The target is a UspA domain-containing protein from Eubacteriales, and the binder is a nanobody, numbered sequentially along the chain shown.

Target sequence: MFKKIMVATDGSAQAEKALKTAVDLAKTEEAVLTILSVTPVTDMGSEGMIGLSRAEAAKMEVPFLRKAQEYAANHNVDARTLTLYGHPGQVIVDYLNGHPHDLAVLGHRGMSNIQAFLMGSVAYKVANLAPCAVLIVK

Starting nanobody sequence: QVQLQESGGGLVQAGGSLRLSCAASGSTISDYIVGWYRQAPGKQRELVAVIKGGITMYADSVKGRFTISRDNAKNTVYLQMDSLRPEDTAVYYCNAREGLYYGESYWGQGTQVTVSS

Predicted starting complex, target first:
């Protein structure tokens, strides 16, 4: 059913839950898994509340991407990692439009900040715009 | 959820120093990506410094002058600002986020820093 699965991670606890689910599904479905990290960059202006340089962002990414890849390997899932840069929701949608997947697995942004929810969290944007099935892990 | 309160702002002469504090309550500050941002009148809010675990990051404009640090016992993140310049004048905000885009994000109310020439 699902033969190409993508999971987007930002190294948070919510992302770890999503990763675990994606690995379990990939094992059961014998699917190819892509572990995607999208890093906001310094020149992201209007959304640049996180404006990280690529060099600085890489320091934050290496630990959680290594952990994610090790987790998949320990469960006999052949996963590849990919790092993209830009506005996370838009980059994920663009990636899925250019690279067909059967399922995109995402973490959840909490509902306690209603304005962030209404302005389109990453999960919400991907669920509305992605060209494939989307699973949001709570 | 975490509540953030900034303090330590004020008026200082160019070349002087200030230390800003971001005190957290309701949650453990070390669990978050914590950043200091600033916004001058008529300008966009910009990142100044970030701390997560043992990793710190700085905007180019403040490297070598500003230091971000965390005191877990006091549940507080600091911004030490040395060699202050008039262009550092801004409202400084503390932000705590659970992830780069997943989870919750929280802001303090800001503290004014004014650097006179």
């Amino acid at each position: 059913m699902f033969k190409k699965i993508m999971v987007a991670t930002d190294g948070s606890a919510q992302a770890e839950k999503a990763l675990k689910t994606a690995v379990d599904l990939a094992k059961t479905e014998e699917a190819v898994l892509t572990i995607l990290s999208v890093t906001p960059v310094t020149d992201m202006g209007s959304e640049g509340m996180i404006g990280l340089s690529r060099a600085e962002a890489a320091k934050m990414e290496v630990p959680f991407l290594r952990k994610a890849q090790e987790y998949a390997a320990n469960h006999n899932v052949d996963a590849r990692t990919l790092t993209l840069y830009g506005h996370p929701g838009q980059v994920i949608v663009d990636y899925l439009n250019g690279h067909p997947h059967d399922l995109a697995v995402l973490g959840h942004r909490g509902m306690s900040n209603i304005q962030a929810f209404l302005m389109g969290s990453v999960a919400y944007k991907v669920a509305n715009l992605a060209p494939c099935a989307v699973l949001i892990v709570k | 959820q975490v509540q953030l309160q900034e303090s330590g702002g004020g008026l200082v002469q160019a070349g002087g120093s200030l230390r800003l504090s971001c005190a957290a309550s309701g949650s453990t500050i070390s669990d978050y990506i914590v950043g200091w941002y600033r916004q001058a009148p008529g300008k966009q809010r910009e990142l100044v410094a970030v701390i997560k675990g043992g990793i710190t990051m700085y905007a180019d404009s403040v490297k070598g002058r500003f230091t971000i640090s965390r005191d877990n016992a006091k549940n507080t993140v600091y911004l030490q600002m040395d060699s202050l310049r008039p262009e550092d004048t801004a409202v400084y905000y503390c932000n705590a986020r659970e992830g780069l885009y997943y989870g919750e994000s929280y802001w303090g109310q800001g503290t004014q820093v004014t650097v006179s020439s």

Every complex described here is a computed model, and every binding outcome is a prediction drawn from such models; nothing has been measured.

## K52R, M57S and Y101W

This mutant changes two CDR2 residues and one in CDR3. It probably binds more strongly than the starting design, by a plain predicted margin, and becomes the working design.

In the starting model, the binder's Lys52 packs against the target's Met60, Met57 lies against Leu52, Glu56 and Met60, and Tyr101 reaches Asp10, Pro88 and Val122 while its side chain hydrogen-bonds to the backbone of Thr9. After the edits, Arg52 hydrogen-bonds to the backbone of Asp10 and Gly11 and packs on Phe64. Ser57 swaps greasy contacts for a hydrogen bond to the backbone of Glu56. Trp101 loses the tyrosine's side-chain hydrogen bond but covers Ala8, Thr9, Asp10, Pro88 and Val122. The nanobody also shifts on the target. The larger aromatic surface of Trp101 is a plausible contributor, but the three edits can't be separated.

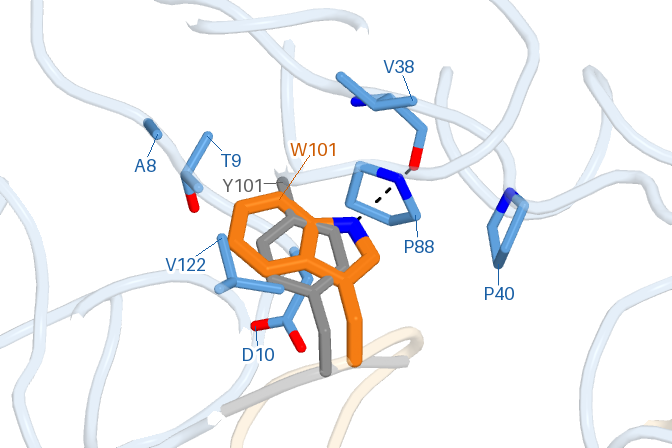
Close-up of Y101W, with the old side chain in gray, the new one in orange and the target's Ala8, Thr9, Asp10, Val38, Pro40, Pro88 and Val122 in blue. Only one of the repeated predictions is pictured each time, with dashes for its possible hydrogen bonds; the text counts only contacts that most of the models share.

## S57T

This edit adds one methyl group to the CDR2 serine. In the model, S57T renders the binder far less sticky toward the target, and the working design stays as it was.

Ser57 hydrogen-bonds through its side chain to the backbone of the target's Glu56 and packs against that residue. With threonine, the modelling settles on no trustworthy arrangement, so there are no new contacts to compare. Threonine keeps the hydroxyl, so the loss of that group can't be the cause; the likelier inference is that the added bulk is poorly tolerated here.

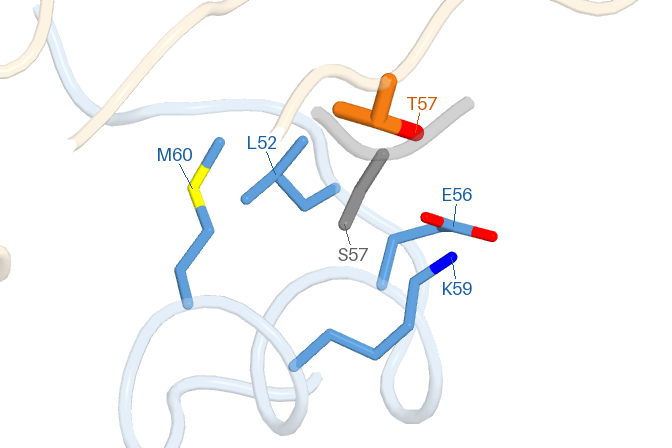
Close-up of S57T with the target's Leu52, Glu56, Lys59 and Met60.

## L100W

This edit puts a large aromatic side chain in CDR3, beside Trp101. With L100W, the binder may well bind the target more avidly; the predicted gain is plain, and the edit is carried forward.

Leu100 packs on the target's Asp10, Pro40, Glu61 and Phe64, and its backbone hydrogen-bonds to Asp10. Trp100 keeps that backbone bond and packs on Pro40 and Met49 instead. Elsewhere, the binder's Arg52 gains packing on Met60. The list of contacts is no longer than before, but tryptophan's broad nonpolar surface probably suits Pro40 and Met49.

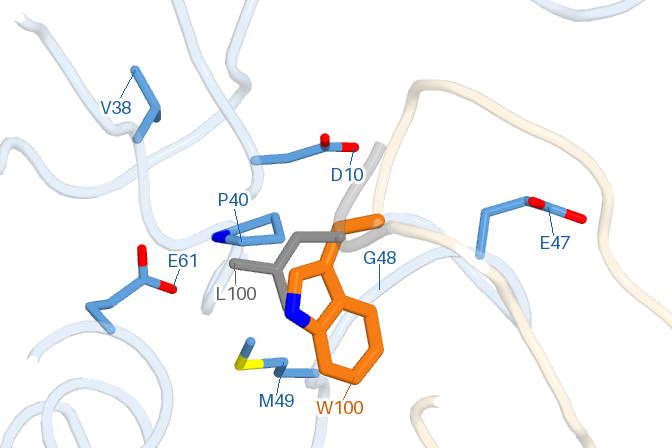
Close-up of L100W with the target's Asp10, Val38, Pro40, Glu47, Gly48, Met49 and Glu61.

## R52G

This edit removes the whole side chain of the CDR2 arginine. Our model suggests that R52G severely hinders recognition of the target, and the working design is unchanged.

Arg52 hydrogen-bonds through its side chain to the backbone of the target's Asp10 and packs on Gly11, Met60 and Phe64. Glycine has no side chain with which to do any of this, and the modelled complex no longer holds one convincing arrangement. The loss of those contacts is the probable reason.

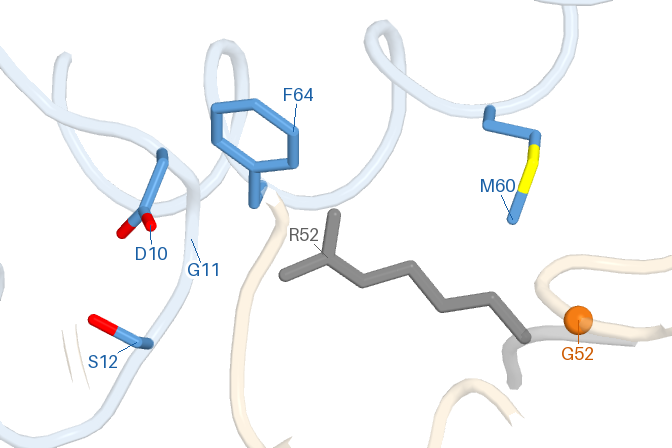
Close-up of R52G with the target's Asp10, Gly11, Ser12, Met60 and Phe64.

## I33Y

This edit replaces an aliphatic CDR1 residue with an aromatic one. So, the I33Y mutant versus the working design: the mutant is predicted to bind tighter, by a plain margin, and it becomes the new working design.

Ile33 has no lasting contact with the target in the preceding model. Tyr33 packs on the target's Met60, and the backbone of Trp101 gains a hydrogen bond to Arg109. There is a cost: Arg52 gives up its hydrogen bond to the Asp10 backbone and its packing on Met60 and Phe64. The larger aromatic side chain probably helps by reaching Met60, which isoleucine doesn't.

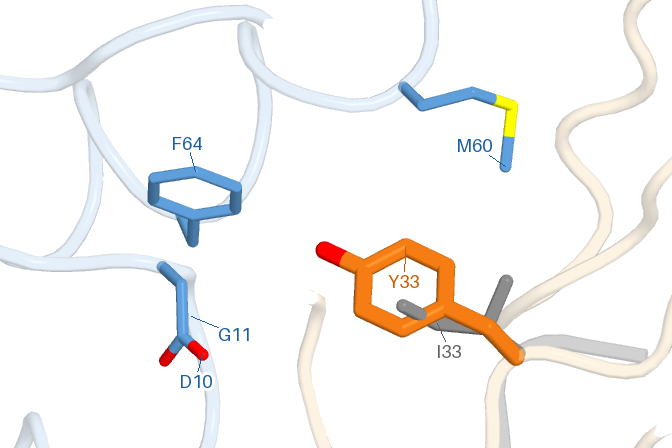
Close-up of I33Y with the target's Asp10, Gly11, Met60 and Phe64.

## G103K

This edit gives a CDR3 glycine a long, charged side chain. Introduced into the working design, G103K produces a large predicted loss in binding to the target, and it is not kept.

Gly103 sits lightly against the target's Gln14, His108, Arg109 and Gly110. Lys103 leaves all four and only grazes Ser121. Some contacts improve elsewhere, including a side-chain hydrogen bond from Trp101 to the backbone of Val38, but Leu47 loses Met49 and the backbone of Tyr58 loses its bond to Glu56. A plausible reading is that a bulky side chain doesn't fit where the glycine lies.

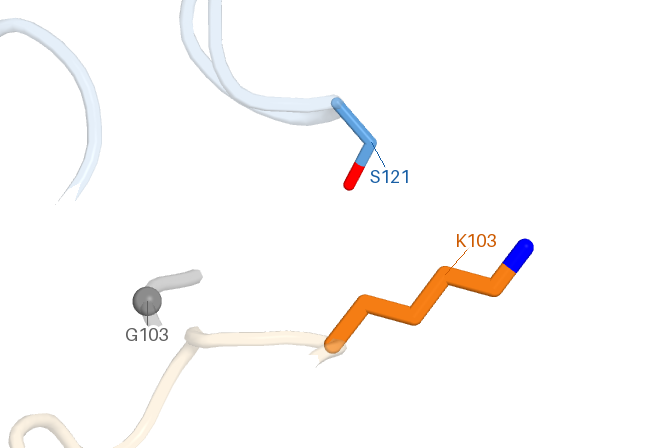
Close-up of G103K, with the old binder laid onto the new pose, and the target's Ser121.

## G103Q

Here the same glycine becomes glutamine, which is long but uncharged. The G103Q mutant probably binds much less strongly, according to the prediction, so the working design stands.

Gln103 does find a partner, hydrogen-bonding to the target's Ser121. The nanobody shifts, however, and the framework residue Leu47 loses both its packing on Met49 and its backbone bond to Ile50, while the backbone of Thr56 loses its bond to Lys59. Since a neutral side chain also fares badly, size is a likelier problem than charge.

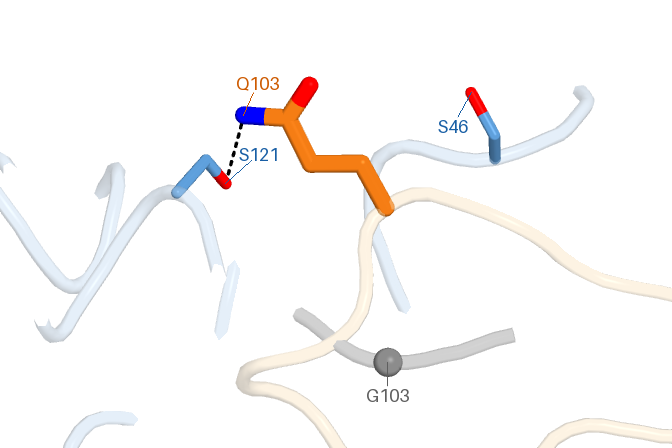
Close-up of G103Q, with the old binder laid onto the new pose, and the target's Ser46 and Ser121.

## I55F, G99T and Y102V

This mutant combines one CDR2 edit with two in CDR3. In the model, the trio renders the binder far less sticky toward the target, and none of it is carried forward.

Before the change, Ile55 packs on the target's Lys59 and Met60, and Gly99 lightly meets Asp10 and Ser12. Tyr102 hydrogen-bonds through its side chain to the backbone of Ala8 and Gly107 and packs on Gln14, Ala15 and Leu106. Valine can't make those side-chain hydrogen bonds, but no reliable arrangement emerges for the mutant, and the blame can't be divided among the three edits.

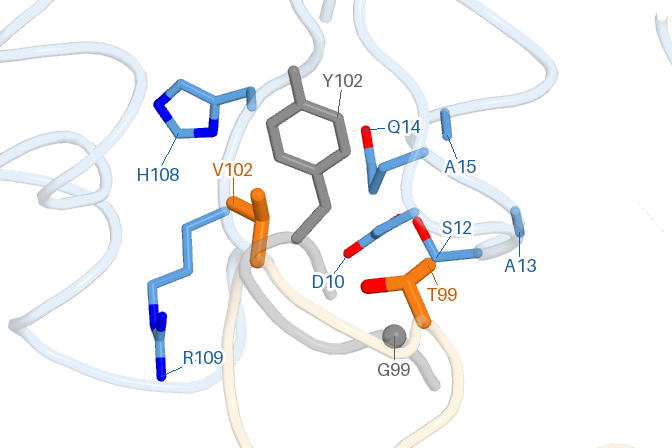
Close-up of Y102V and G99T, with the mutant laid onto the earlier design's pose, and the target's Asp10, Ser12, Ala13, Gln14, Ala15, His108 and Arg109.

## Y33K

This edit exchanges the CDR1 tyrosine for a flexible, positively charged side chain. With Y33K, the binder may well bind the target far less avidly, as predicted, and Tyr33 remains in the working design.

Tyr33 packs on the target's Met60; Lys33 makes no lasting contact at all. The nanobody shifts, and the hydrogen bond from Tyr37 to the backbone of Gly48 disappears along with Leu47's contacts to Met49 and Ile50. Lysine's charge is probably a poor match for the nonpolar side chain of Met60.

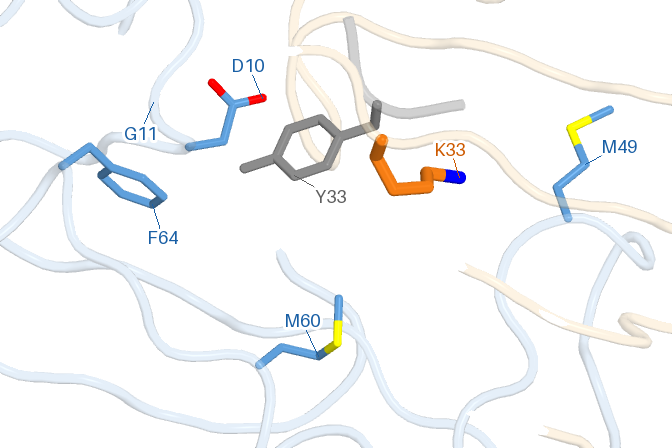
Close-up of Y33K with the target's Asp10, Gly11, Met49, Met60 and Phe64.

## Y33L

This edit keeps position 33 nonpolar but removes the aromatic ring. Our model suggests that Y33L strongly hinders recognition of the target, so the working design doesn't change.

Leu33 only brushes the target's Met60, where Tyr33 packs against it. Arg52 regains a hydrogen bond to the backbone of Asp10, yet Leu47 again loses Met49 and Ile50. Being nonpolar is evidently not enough in these models; the size of the aromatic side chain probably matters too.

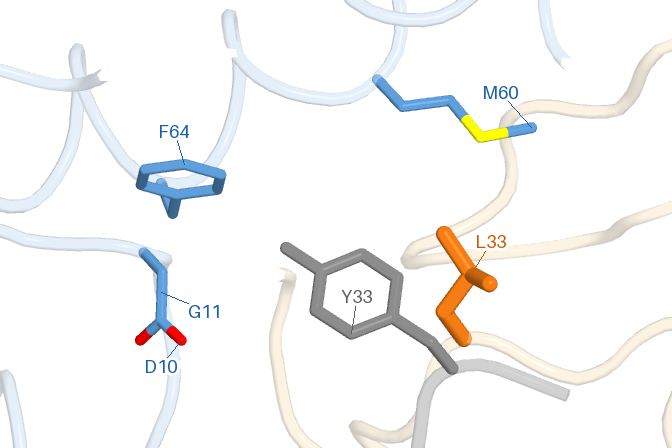
Close-up of Y33L with the target's Asp10, Gly11, Met60 and Phe64.

## Y58D

This edit places a negative charge at the end of CDR2. So, the Y58D mutant versus the working design: the mutant is predicted to bind much weaker, and it is set aside.

The backbone of Tyr58 hydrogen-bonds to the target's Glu56. Asp58 loses that bond and barely meets Glu56, while the nearby Lys63 stops packing on the same residue. Ser57 gains a hydrogen bond to Glu56, but loses Met60. Repulsion between two acidic side chains, Asp58 and Glu56, is a reasonable explanation.

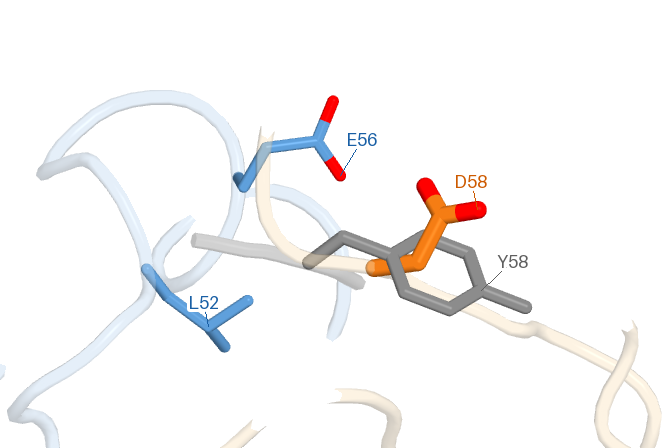
Close-up of Y58D with the target's Leu52 and Glu56.

## S57I, R97D and W101Y

This mutant changes one CDR2 residue and two in CDR3. Introduced into the working design, the three edits together produce a large predicted loss in binding to the target, and all are dropped.

Ser57 hydrogen-bonds to the backbone of the target's Glu56. Arg97 does the same with the backbone of Ser46 and Glu47, and Trp101 packs on Thr9, Asp10, Val38, Pro88 and Val122. Isoleucine can't replace the serine's hydrogen bond, aspartate reverses the arginine's charge, and tyrosine offers less surface than tryptophan. Any of these could hurt, but the mutant has no dependable modelled arrangement, and nothing isolates one edit.

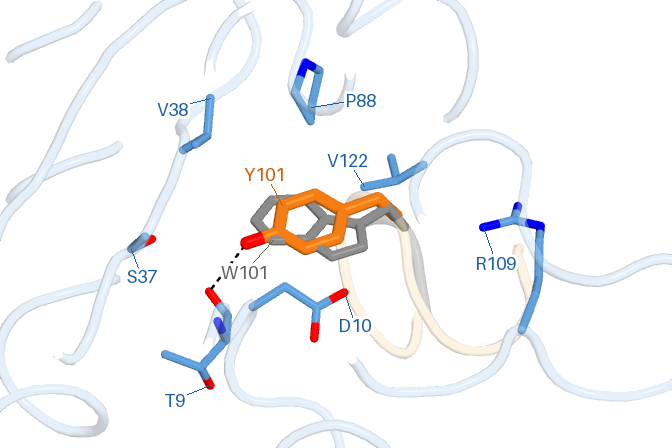
Close-up of W101Y with the target's Thr9, Asp10, Ser37, Val38, Pro88, Arg109 and Val122.

## E104H

This edit replaces an acidic CDR3 residue with histidine. The E104H mutant probably binds about as strongly as the working design, by prediction, so the working design is retained with Glu104.

Glu104 packs on the target's Gly110 and Ser112 and hydrogen-bonds to Ser112 and to the backbone of Met111. His104 gives these bonds up for one to the backbone of Gly110, where it also packs. Both side chains are polar and can hydrogen-bond, which may be why the exchange costs so little.

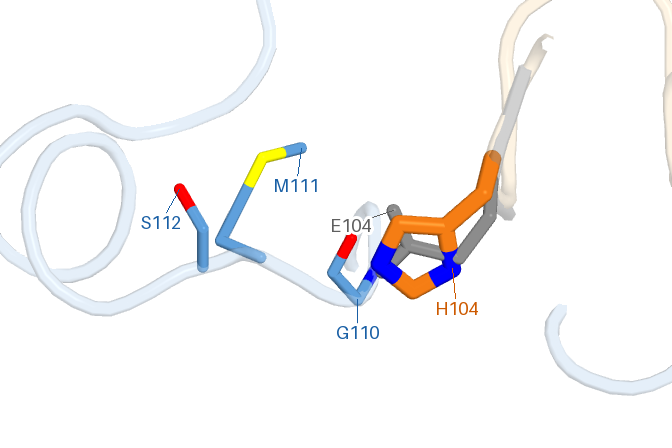
Close-up of E104H with the target's Gly110, Met111 and Ser112.

## Y102P

This edit trades a large CDR3 tyrosine for a compact proline. In the model, Y102P renders the binder stickier toward the target, by a plain margin, and it enters the working design.

Tyr102 has the richer contacts: side-chain hydrogen bonds to the backbone of the target's Ala8 and Gly107, and packing on Asp10, Gln14, Ala15, Leu106 and Gly107. Pro102 packs only on Pro40. In exchange, Tyr33 gains a hydrogen bond to the backbone of Met60, and Ser57 gains one to the side chain of Glu56. Arg97 loses its hydrogen bond to the backbone of Ser46 and its packing on Glu47. These changes don't clearly explain the gain.

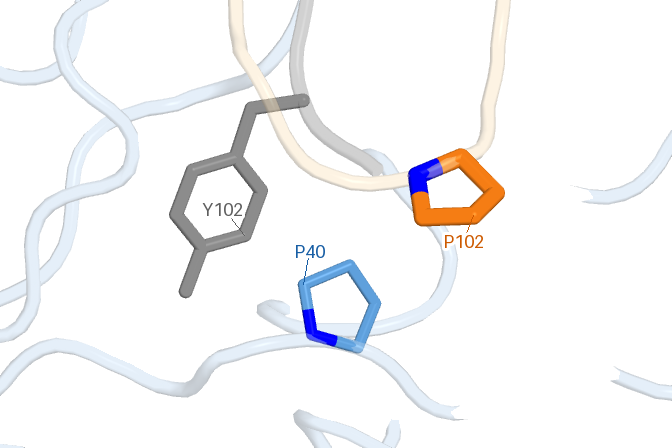
Close-up of Y102P, with the old binder laid onto the new pose, and the target's Pro40.

## R52Q

This edit gives the CDR2 arginine a shorter, neutral replacement. With R52Q, the binder may well bind the target far less avidly, the prediction says, and Arg52 stays.

In the working design, Arg52 hydrogen-bonds through its side chain to the backbone of the target's Gly11. Glutamine can also hydrogen-bond, yet the modelling finds no settled arrangement with it. The arginine's extra length, its positive charge, or both probably matter.

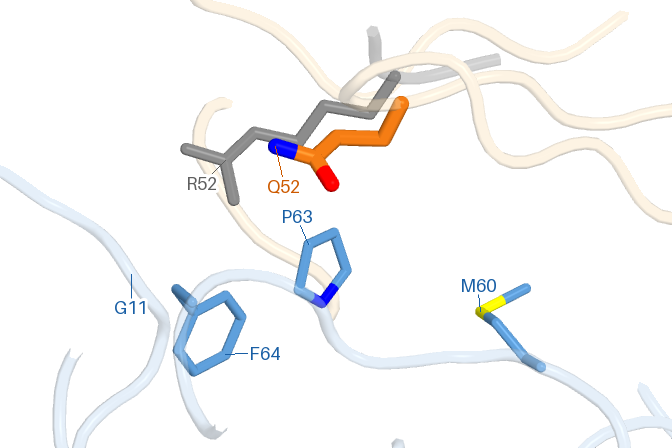
Close-up of R52Q with the target's Gly11, Met60, Pro63 and Phe64.

## E98Q, G99D and W100Y

This mutant rewrites three consecutive CDR3 residues. Our model suggests that the combination severely hinders recognition of the target, and the working design is left alone.

Glu98 and Gly99 touch the target only lightly, around Asp10, Gly11 and Ser12. Trp100 does much more: it packs on Pro40, Leu52, Ala57 and Met60, and its side chain hydrogen-bonds to Glu61 and to the backbone of Ala57. Tyrosine is smaller, and Asp99 would bring a negative charge near the target's Asp10. Either could contribute, but the edits came together and the mutant yields no credible arrangement.

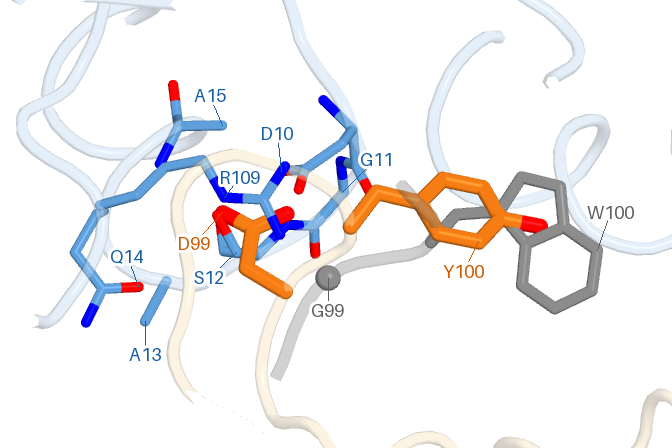
Close-up of W100Y and G99D, with the mutant laid onto the earlier design's pose, and the target's Asp10, Gly11, Ser12, Ala13, Gln14, Ala15 and Arg109.

## S57Y

This edit puts a large aromatic side chain in place of the CDR2 serine. So, the S57Y mutant versus the working design: the mutant is predicted to bind much weaker, and the edit is rejected.

Ser57 now hydrogen-bonds to both the backbone and the side chain of the target's Glu56, and packs on Glu56 and Met60. With Tyr57, no arrangement can be trusted. Tyrosine also carries a hydroxyl, so its much greater size is the more likely difficulty.

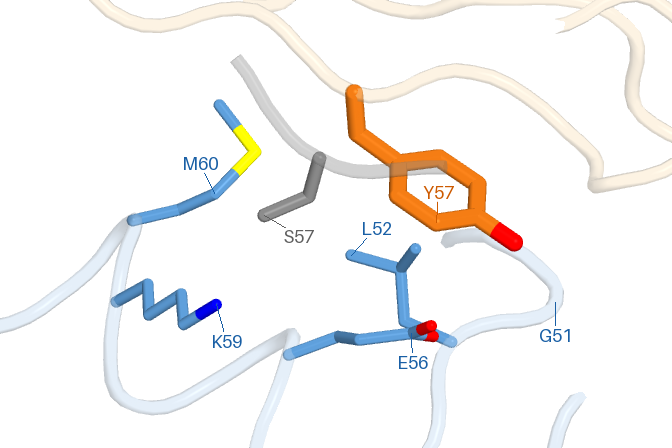
Close-up of S57Y with the target's Gly51, Leu52, Glu56, Lys59 and Met60.

## The best design

The best design overall is the Y102P mutant, which also carries K52R, M57S, Y101W, L100W and I33Y. It is predicted to bind far better than the starting nanobody.

Final nanobody sequence: QVQLQESGGGLVQAGGSLRLSCAASGSTISDYYVGWYRQAPGKQRELVAVIRGGITSYADSVKGRFTISRDNAKNTVYLQMDSLRPEDTAVYYCNAREGWWPGESYWGQGTQVTVSS

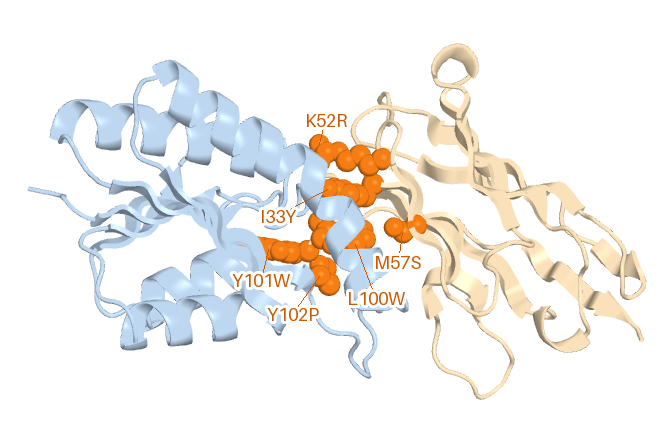
The whole final complex, with the target in pale blue, the binder in pale orange, and the side chains that differ from the start as orange spheres.

## What this target wants from a binder

The predictions favor large aromatic side chains in the middle of CDR3. Trp101 covers a mostly nonpolar patch of the target that includes Ala8, Val38, Pro40, Pro88, Ile92 and Val122, while Trp100 spans Pro40, Leu52, Ala57 and Met60. Tryptophan beats leucine at position 100 in a direct comparison. The case against tyrosine at 100 or 101 is weaker, because it was only ever exchanged alongside other edits.

The target's Met60 favors an aromatic partner from CDR1: tyrosine at position 33 is predicted to do better than isoleucine, leucine or lysine. Ile55 adds nonpolar packing on Lys59, Met60 and Pro63.

Around the target's Glu56, the predictions favor small and polar or positively charged groups. Ser57 fits, whereas threonine and tyrosine are each predicted to be far worse. Lys63 forms a salt bridge with Glu56, and an acidic residue at position 58 is best avoided. At position 52, a long, positively charged arginine is favored over glycine or glutamine, with its side chain reaching the backbone of Gly11.

Position 103 should stay glycine, since both longer side chains tried there are predicted to cost a great deal. Position 104 is more forgiving, accepting glutamate or histidine. Proline is favored over tyrosine at 102, though the contacts leave the reason open.